# A two-helix minibinder against ComN

The starting design was a 65-residue minibinder whose two helices and connecting loop lay against a mostly helical surface of the post-transcriptional regulator ComN from Jeotgalibaca. All structures and outcomes here were computed, by comparing predicted interfaces, and none was measured.

Target sequence (possibly one domain of ComN): MAEEKPDYYEELLPWFELKVSEFSKEGYPNIETESIYLCFKNFVWKHTLPEHYYQRVFDIMKFSANQYFDYESLEAQIYNVSSLEDIDFNDFL

Starting binder: SRALRRRLRELDEERKGHIKELFDLKASLDPDDSEEARRALISINEKLRKVIKAMAETRAAIAAQ

Backbone model:
Amino acid sequence: MAEEKPDYYEELLPWFELKVSEFSKEGYPNIETESIYLCFKNFVWKHTLPEHYYQRVFDIMKFSANQYFDYESLEAQIYNVSSLEDIDFNDFL
Amino acid sequence: SRALRRRLRELDEERKGHIKELFDLKASLDPDDSEEARRALISINEKLRKVIKAMAETRAAIAAQ
């Protein structure tokens, strides 16, 4: 079953595409529009979608590769904590 | 070639100029006039799309030698 995109997706797609081009110029050609959108949906706008179009645009344009990789790092840490040996809670290493 | 790399740098400076225009616009936006802000932002998006397309073509030419 395909997930339907939210109403704001079509009007913001050109801005996600610009961000993809920016990341590609910085040396990250494998970051795609969908990846950036999911970062906004699941992290940046998880709790609150800005009310106005210009607010959403500026959120996208301020978004950096460092922030993107911070998001991916947090996802990996959450996964690793769930599956780690739990850092030897037996005291001191 | 050197000419293509120079062209790419010139396009990148133009792109940065459009980005500056975008953030300068943010400082002058009237929060109560969302439609005017939308039209201004779309205009800048079109300028950026043109420059980015030209940069991609120039990068492709560099890769081809």

In the middle of the interface, binder Leu22, Phe23 and Leu41 covered a hydrophobic patch that included target Trp15, Phe58 and Met61. Around it, binder Asp12, Arg38 and Arg49 formed salt bridges with target Lys25, Glu11 and Glu17, respectively. The binder's loop rested on target Tyr54. Each round altered the best design so far, called the parent, and was compared with it.

## The two ends of the helical face

In round 1, with binder Arg38 changed to Glu, predicted affinity fell sharply. The arginine had paired with target Glu11 and leaned on target Tyr53, whereas the variant could not be placed reliably. Losing the salt bridge and setting one acid near another probably both hurt.

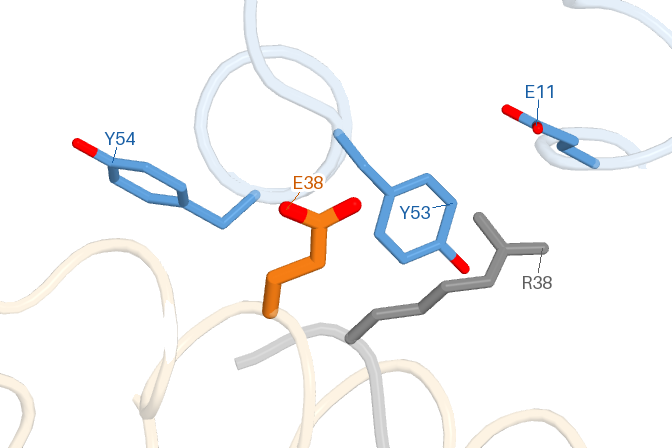
Binder Arg38 to Glu near target Glu11, Tyr53 and Tyr54, with the old side chain gray, the new one orange and target residues blue. In every panel, a dashed line is a polar contact in that particular model; only those that persist from model to model count as bonds in the text.

Under round 2's binder substitutions, Ile19 to Lys and Ile52 to Met, predicted binding was far better. Ile19 had only grazed target Met61, while Lys19 made a salt bridge with target Glu22. Ile52 had touched target Leu18 and Ser21, while the longer, flexible methionine lay along target Ser21, Glu22 and Lys25. Binder Asn45 also gained contact with target Pro14. Neither substitution could be credited alone, and both entered the parent.

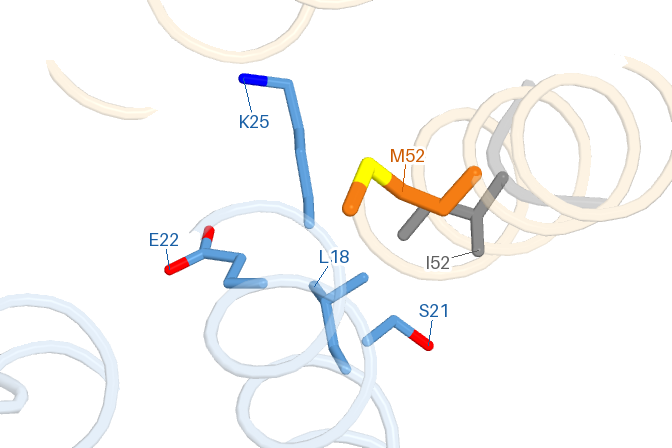
Binder Ile52 to Met beside target Leu18, Ser21, Glu22 and Lys25.

In round 3, binder Met52 to Asn greatly weakened modelled binding. The short polar side chain gave up methionine's contacts and merely brushed target Leu18. The binder shifted, its Arg15 and Met55 leaving target Lys25 and its Phe23 leaving target Phe58, which suggested that methionine helped seat the helices.

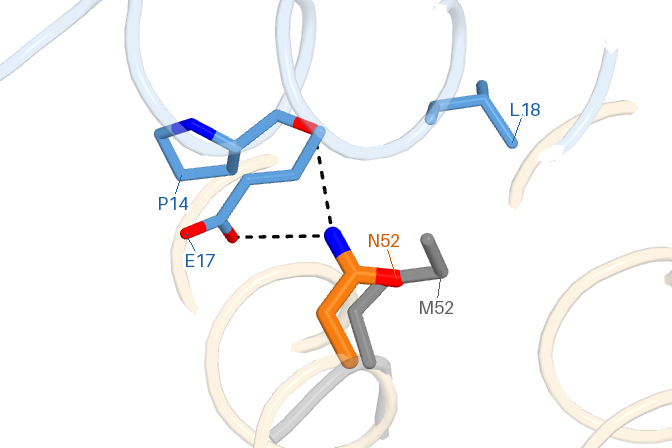
Binder Met52 to Asn near target Pro14, Glu17 and Leu18, with the parent overlaid on the new pose.

Round 4, binder Met52 to Gln: predicted binding deteriorated greatly against the parent. Glutamine hydrogen-bonded to target Ser21 in place of methionine's broader contact, and binder Arg15 and Arg59 came off target Lys25. Since glutamine is nearly as long as methionine, the site seemed to need nonpolar surface as well as reach.

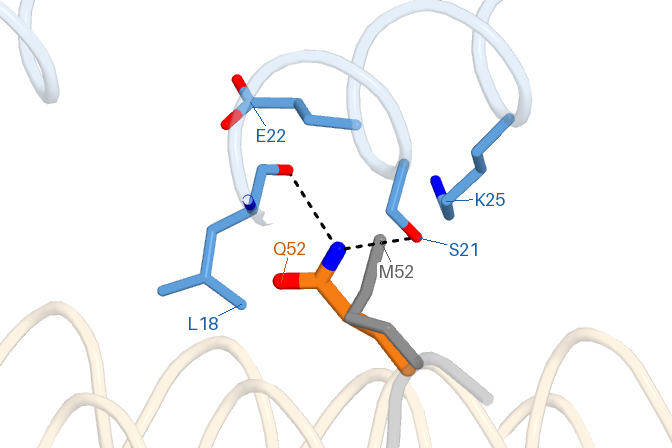
Binder Met52 to Gln beside target Leu18, Ser21, Glu22 and Lys25.

With binder Arg38 to Met in round 5, computed affinity dropped steeply, and no dependable pose emerged. Methionine can mimic the arginine stem that lay on target Tyr53, but it offers no charge to target Glu11.

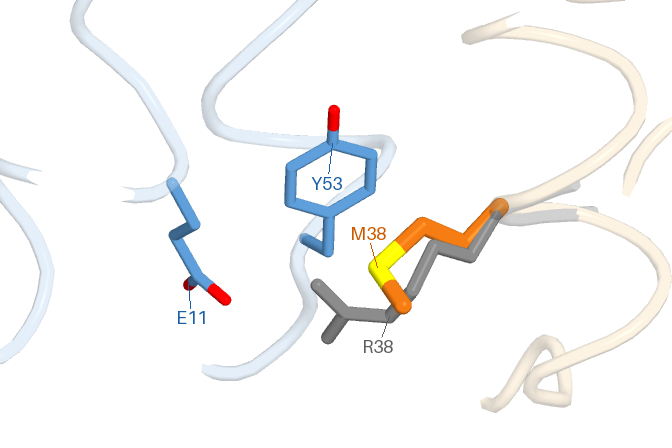
Binder Arg38 to Met, overlaid on the parent's pose, near target Glu11 and Tyr53.

Under binder Arg38 to Gln and Leu41 to Phe in round 6, predicted binding was far worse, and the binder's position became uncertain. Glutamine removed the charge facing target Glu11, and phenylalanine may have crowded leucine's niche among target Trp15, Tyr53, Tyr54 and Phe58. Their effects could not be separated.

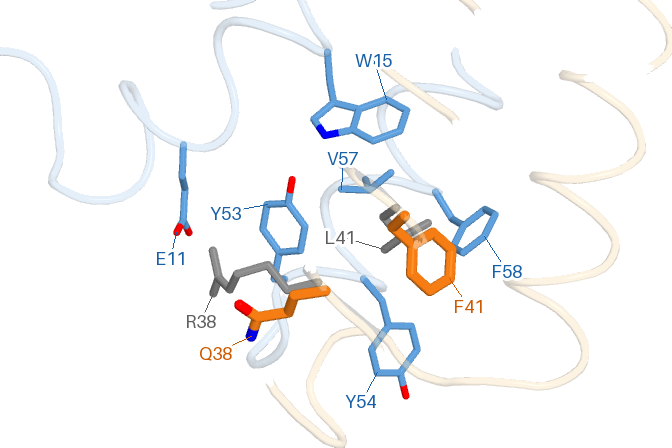
Binder Arg38 to Gln and Leu41 to Phe, overlaid on the parent's pose, near target Glu11, Trp15, Tyr53, Tyr54 and Phe58.

In round 7, binder Arg38 to Asp weakened predicted binding. Aspartate still touched target Tyr53 but lost the salt bridge to target Glu11, and binder Met52 slipped off target Lys25. This again pointed to the positive charge, although the contacts did not explain why aspartate cost less than the earlier replacements.

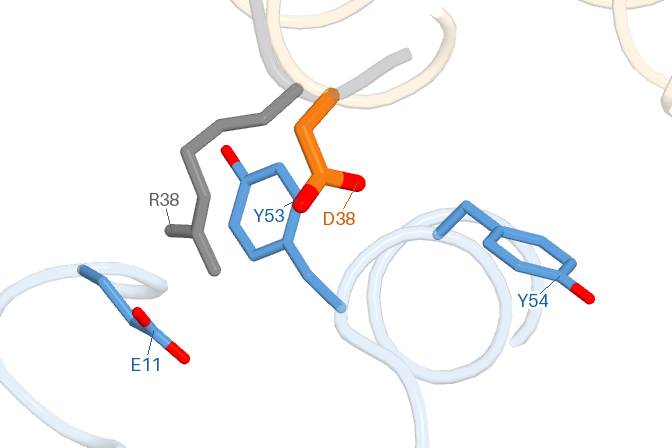
Binder Arg38 to Asp beside target Glu11, Tyr53 and Tyr54.

Round 8, binder Arg15 to Thr: modelled binding declined relative to the parent. Arginine had lain against target Lys25 despite their like charges, and threonine scarcely reached it. The long side chain's contact was apparently worth more than relief from the repulsion.

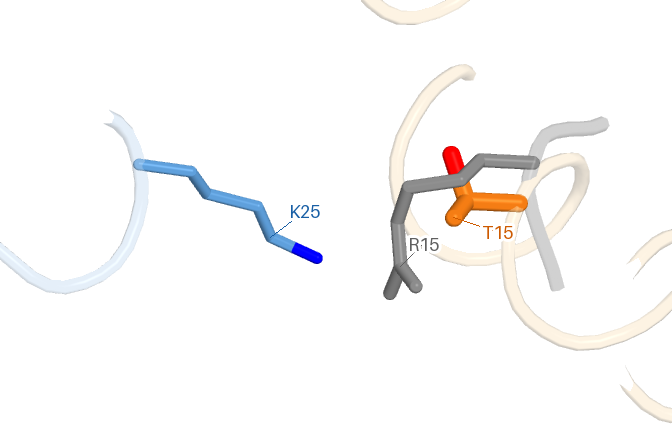
Binder Arg15 to Thr beside target Lys25.

## The middle of helix 2 and the loop

With binder Asn45 to Phe in round 9, predicted affinity fell a long way, and the complex could not be modelled with confidence. Asparagine had nestled against target Pro14 and Trp15 and hydrogen-bonded to the proline's backbone. A phenyl ring cannot make that bond and probably needed more room.

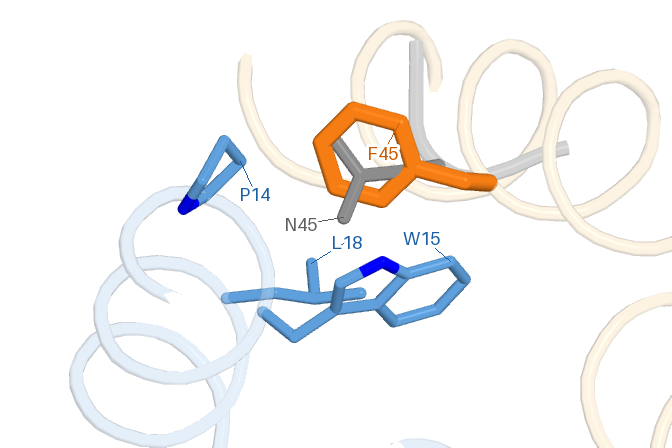
Binder Asn45 to Phe beside target Pro14, Trp15 and Leu18.

Under binder Pro31 to Gly in round 10, predicted binding was better. Proline had rested on target Tyr54, whereas glycine hydrogen-bonded to it through the backbone, perhaps because the freer loop could adjust. Binder Arg49 settled against target Glu17, while binder Arg59 left target Lys25. Gly31 was carried into the parent.

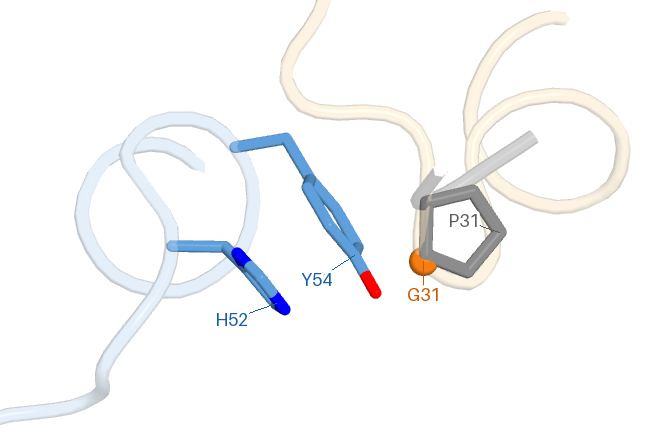
Binder Pro31 to Gly beside target His52 and Tyr54.

In round 11, binder Arg49 to Glu had essentially no effect on computed binding and was not kept. Arginine had made a salt bridge with target Glu17, touched target Leu18 and hydrogen-bonded to the backbone of target Pro14. Glutamate only skimmed these residues, and binder Arg59 approached the like charge of target Lys25. Even a convincing salt bridge, it seemed, could be dispensable.

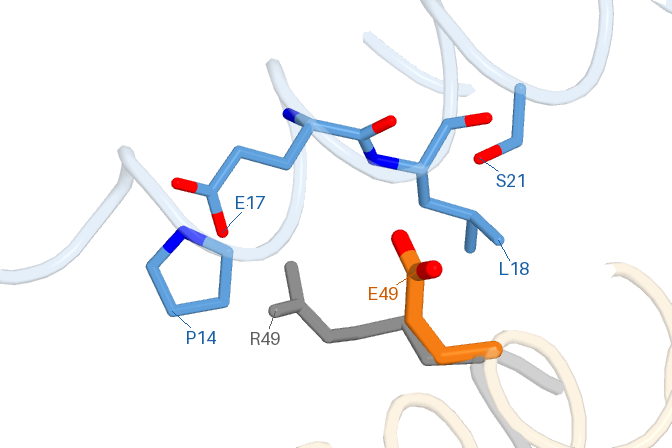
Binder Arg49 to Glu beside target Pro14, Glu17, Leu18 and Ser21.

Round 12, binder Asn45 to Phe, now alongside Gly31: predicted binding deteriorated greatly against the parent. The ring touched target Pro14, Trp15 and Leu18 but forfeited the backbone hydrogen bond. Binder Leu41 lost target Trp15, binder Arg49 lost target Glu17, and binder Lys19 neared the target's own Lys19. Fitting the ring in appeared to disturb its neighbors.

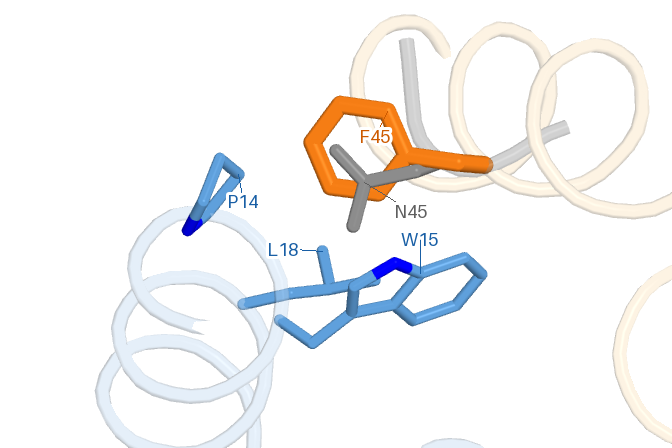
Binder Asn45 to Phe among target Pro14, Trp15 and Leu18.

## Around the polar rim

With binder Arg15 to Trp and Arg38 to Trp in round 13, expected affinity fell sharply, leaving no trustworthy pose. Rigid rings replaced the flexible side chains that had met target Lys25, Glu11 and Tyr53. Given the earlier rounds, losing Arg38 may have been enough, so the effect at binder position 15 remained unknown.

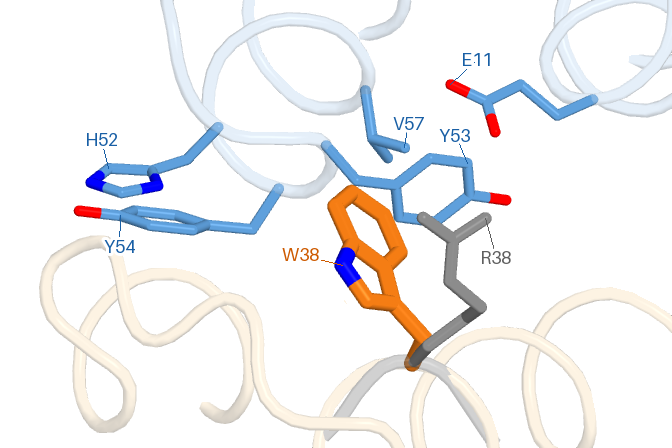
Binder Arg38 to Trp, overlaid on the parent's pose, near target Glu11, His52, Tyr53 and Tyr54.

Under binder Arg49 to Met in round 14, predicted binding was far worse, and the binder's placement was unresolved. Methionine could not reproduce arginine's polar bonds to target Pro14 and Glu17, but glutamate had lost those without penalty. The contacts did not explain the difference.

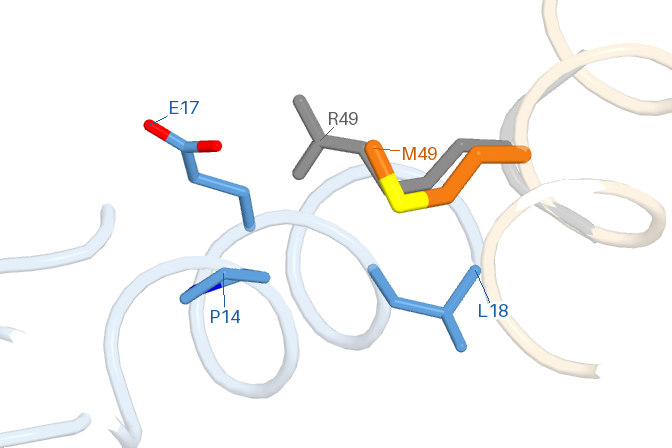
Binder Arg49 to Met, overlaid on the parent's pose, near target Pro14, Glu17 and Leu18.

In round 15, binder Asp12 to Arg and Asp33 to Gln greatly weakened modelled binding and gave no reliable complex. Asp12 had paired with target Lys25, which arginine would tend to repel. In the loop, Asp33 had hydrogen-bonded to target His52 and the backbone of target Tyr53, an arrangement that longer, neutral glutamine might spoil. Either or both could have caused the loss.

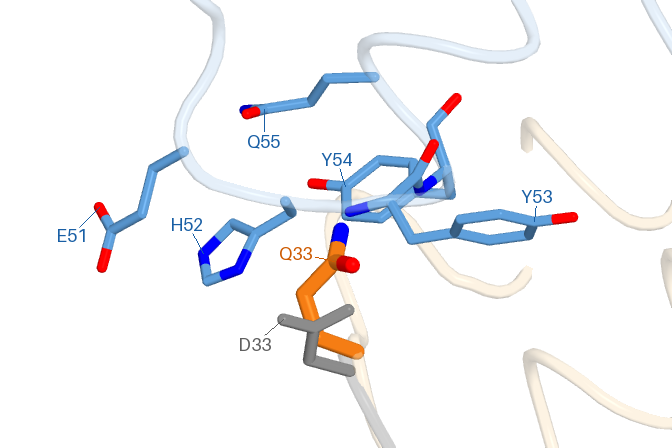
Binder Asp33 to Gln, overlaid on the parent's pose, near target Glu51, His52, Tyr53 and Tyr54.

Round 16, binder Met52 to Gln, now alongside Gly31: predicted binding fell far below the parent's. Glutamine again traded methionine's packing for a hydrogen bond to target Ser21. Binder Arg15, Asn45 and Arg49 lost their packing against target Lys25, Pro14 and Glu17, respectively, suggesting that the disturbance spread along the interface.

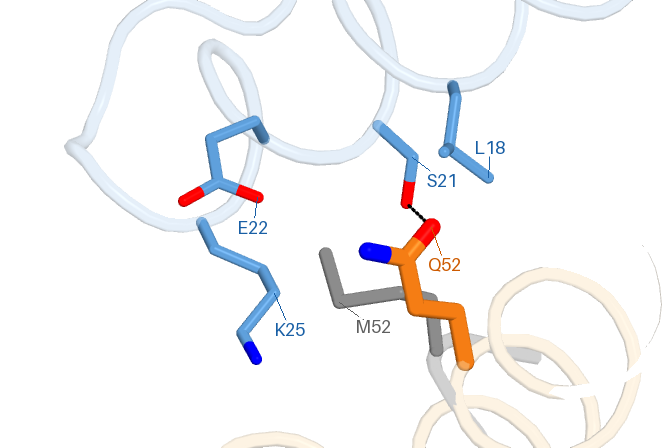
Binder Met52 to Gln among target Leu18, Ser21, Glu22 and Lys25.

## Along the target's aromatic ridge

With binder Arg38 to Ile in round 17, computed affinity dropped steeply, and no convincing pose was found. The short, branched side chain could not lie over target Tyr53 and pair with target Glu11 as arginine had. Like every replacement tried here, it lacked the positive charge, the likeliest common cause.

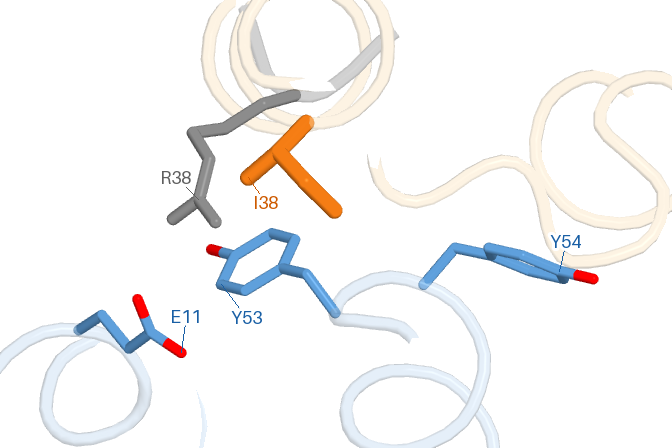
Binder Arg38 to Ile, overlaid on the parent's pose, near target Glu11, Tyr53 and Tyr54.

Under binder Leu29 to Met in round 18, predicted binding was about the same, so the parent kept leucine. Both side chains reached from the loop onto target Tyr54, and the variant added a backbone hydrogen bond to it without evident benefit. Either nonpolar residue seemed adequate to cover the ring.

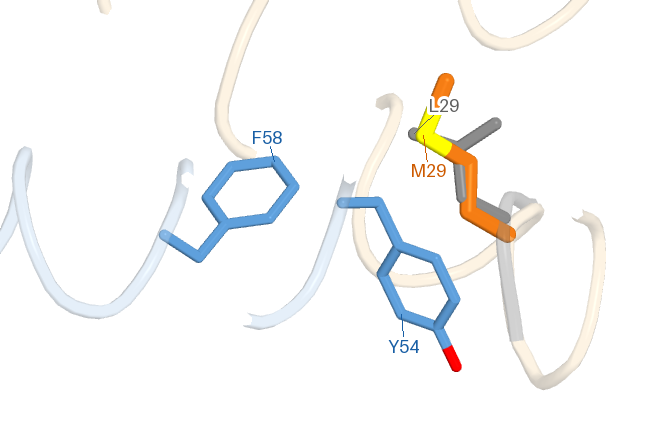
Binder Leu29 to Met beside target Tyr54 and Phe58.

In round 19, binder Lys26 to Ile improved predicted binding and was kept. From helix 1, lysine had touched target Phe58 while holding its charge near target Lys62. Isoleucine preserved the ring contact without that repulsion, which probably accounted for the gain. Binder Ile42 also met target Trp15, although binder Leu22 and Leu41 came off target Phe58 and binder Arg49 no longer lay against target Glu17.

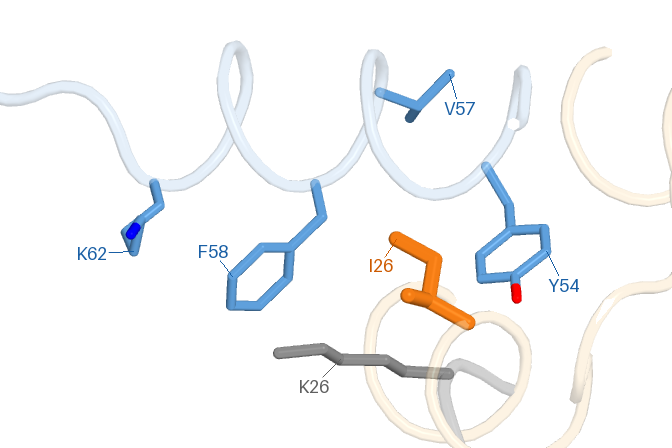
Binder Lys26 to Ile beside target Tyr54, Val57, Phe58 and Lys62.

## The whole interface

The best design came from round 19 and combined Ile19 to Lys, Lys26 to Ile, Pro31 to Gly and Ile52 to Met. Its interface was modelled with confidence, and its predicted binding was far better than the starting design's.

Final binder: SRALRRRLRELDEERKGHKKELFDLIASLDGDDSEEARRALISINEKLRKVMKAMAETRAAIAAQ

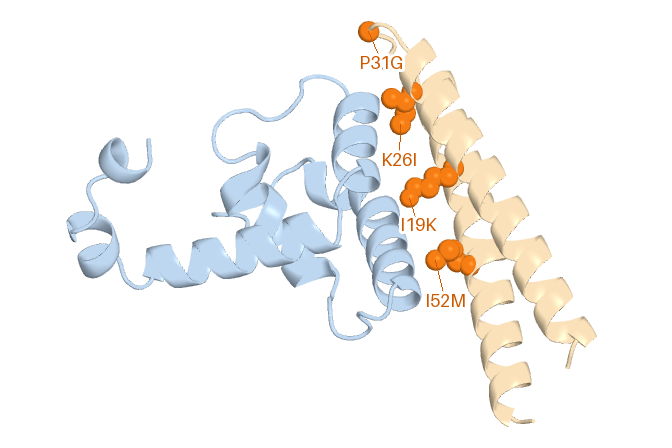
The final complex, with the target pale blue, the binder pale orange and side chains that differ from the start as orange spheres.

The predictions favored a nonpolar center, with binder Leu22, Phe23, Ile26, Leu41 and Ile42 covering target Trp15, Tyr53, Tyr54, Phe58 and Met61, though of these only position 26 was varied alone. They preferred long, nonpolar methionine at binder position 52 and small, hydrogen-bonding asparagine at 45. In the binder's loop, glycine at 31 and either leucine or methionine at 29 suited target Tyr54.

At the rim, the predictions most consistently favored binder Arg38 opposite target Glu11, and they preferred a long side chain at binder position 15. Binder Asp12, Lys19 and Asp33 complemented target Lys25, Glu22 and His52, but were tested only in paired substitutions. The binder changes to avoid were replacing Arg38, putting a polar amide at 52 or a bulky ring at 45, and keeping a positive charge at 26 beside target Lys62. Binder position 49 tolerated glutamate but not methionine.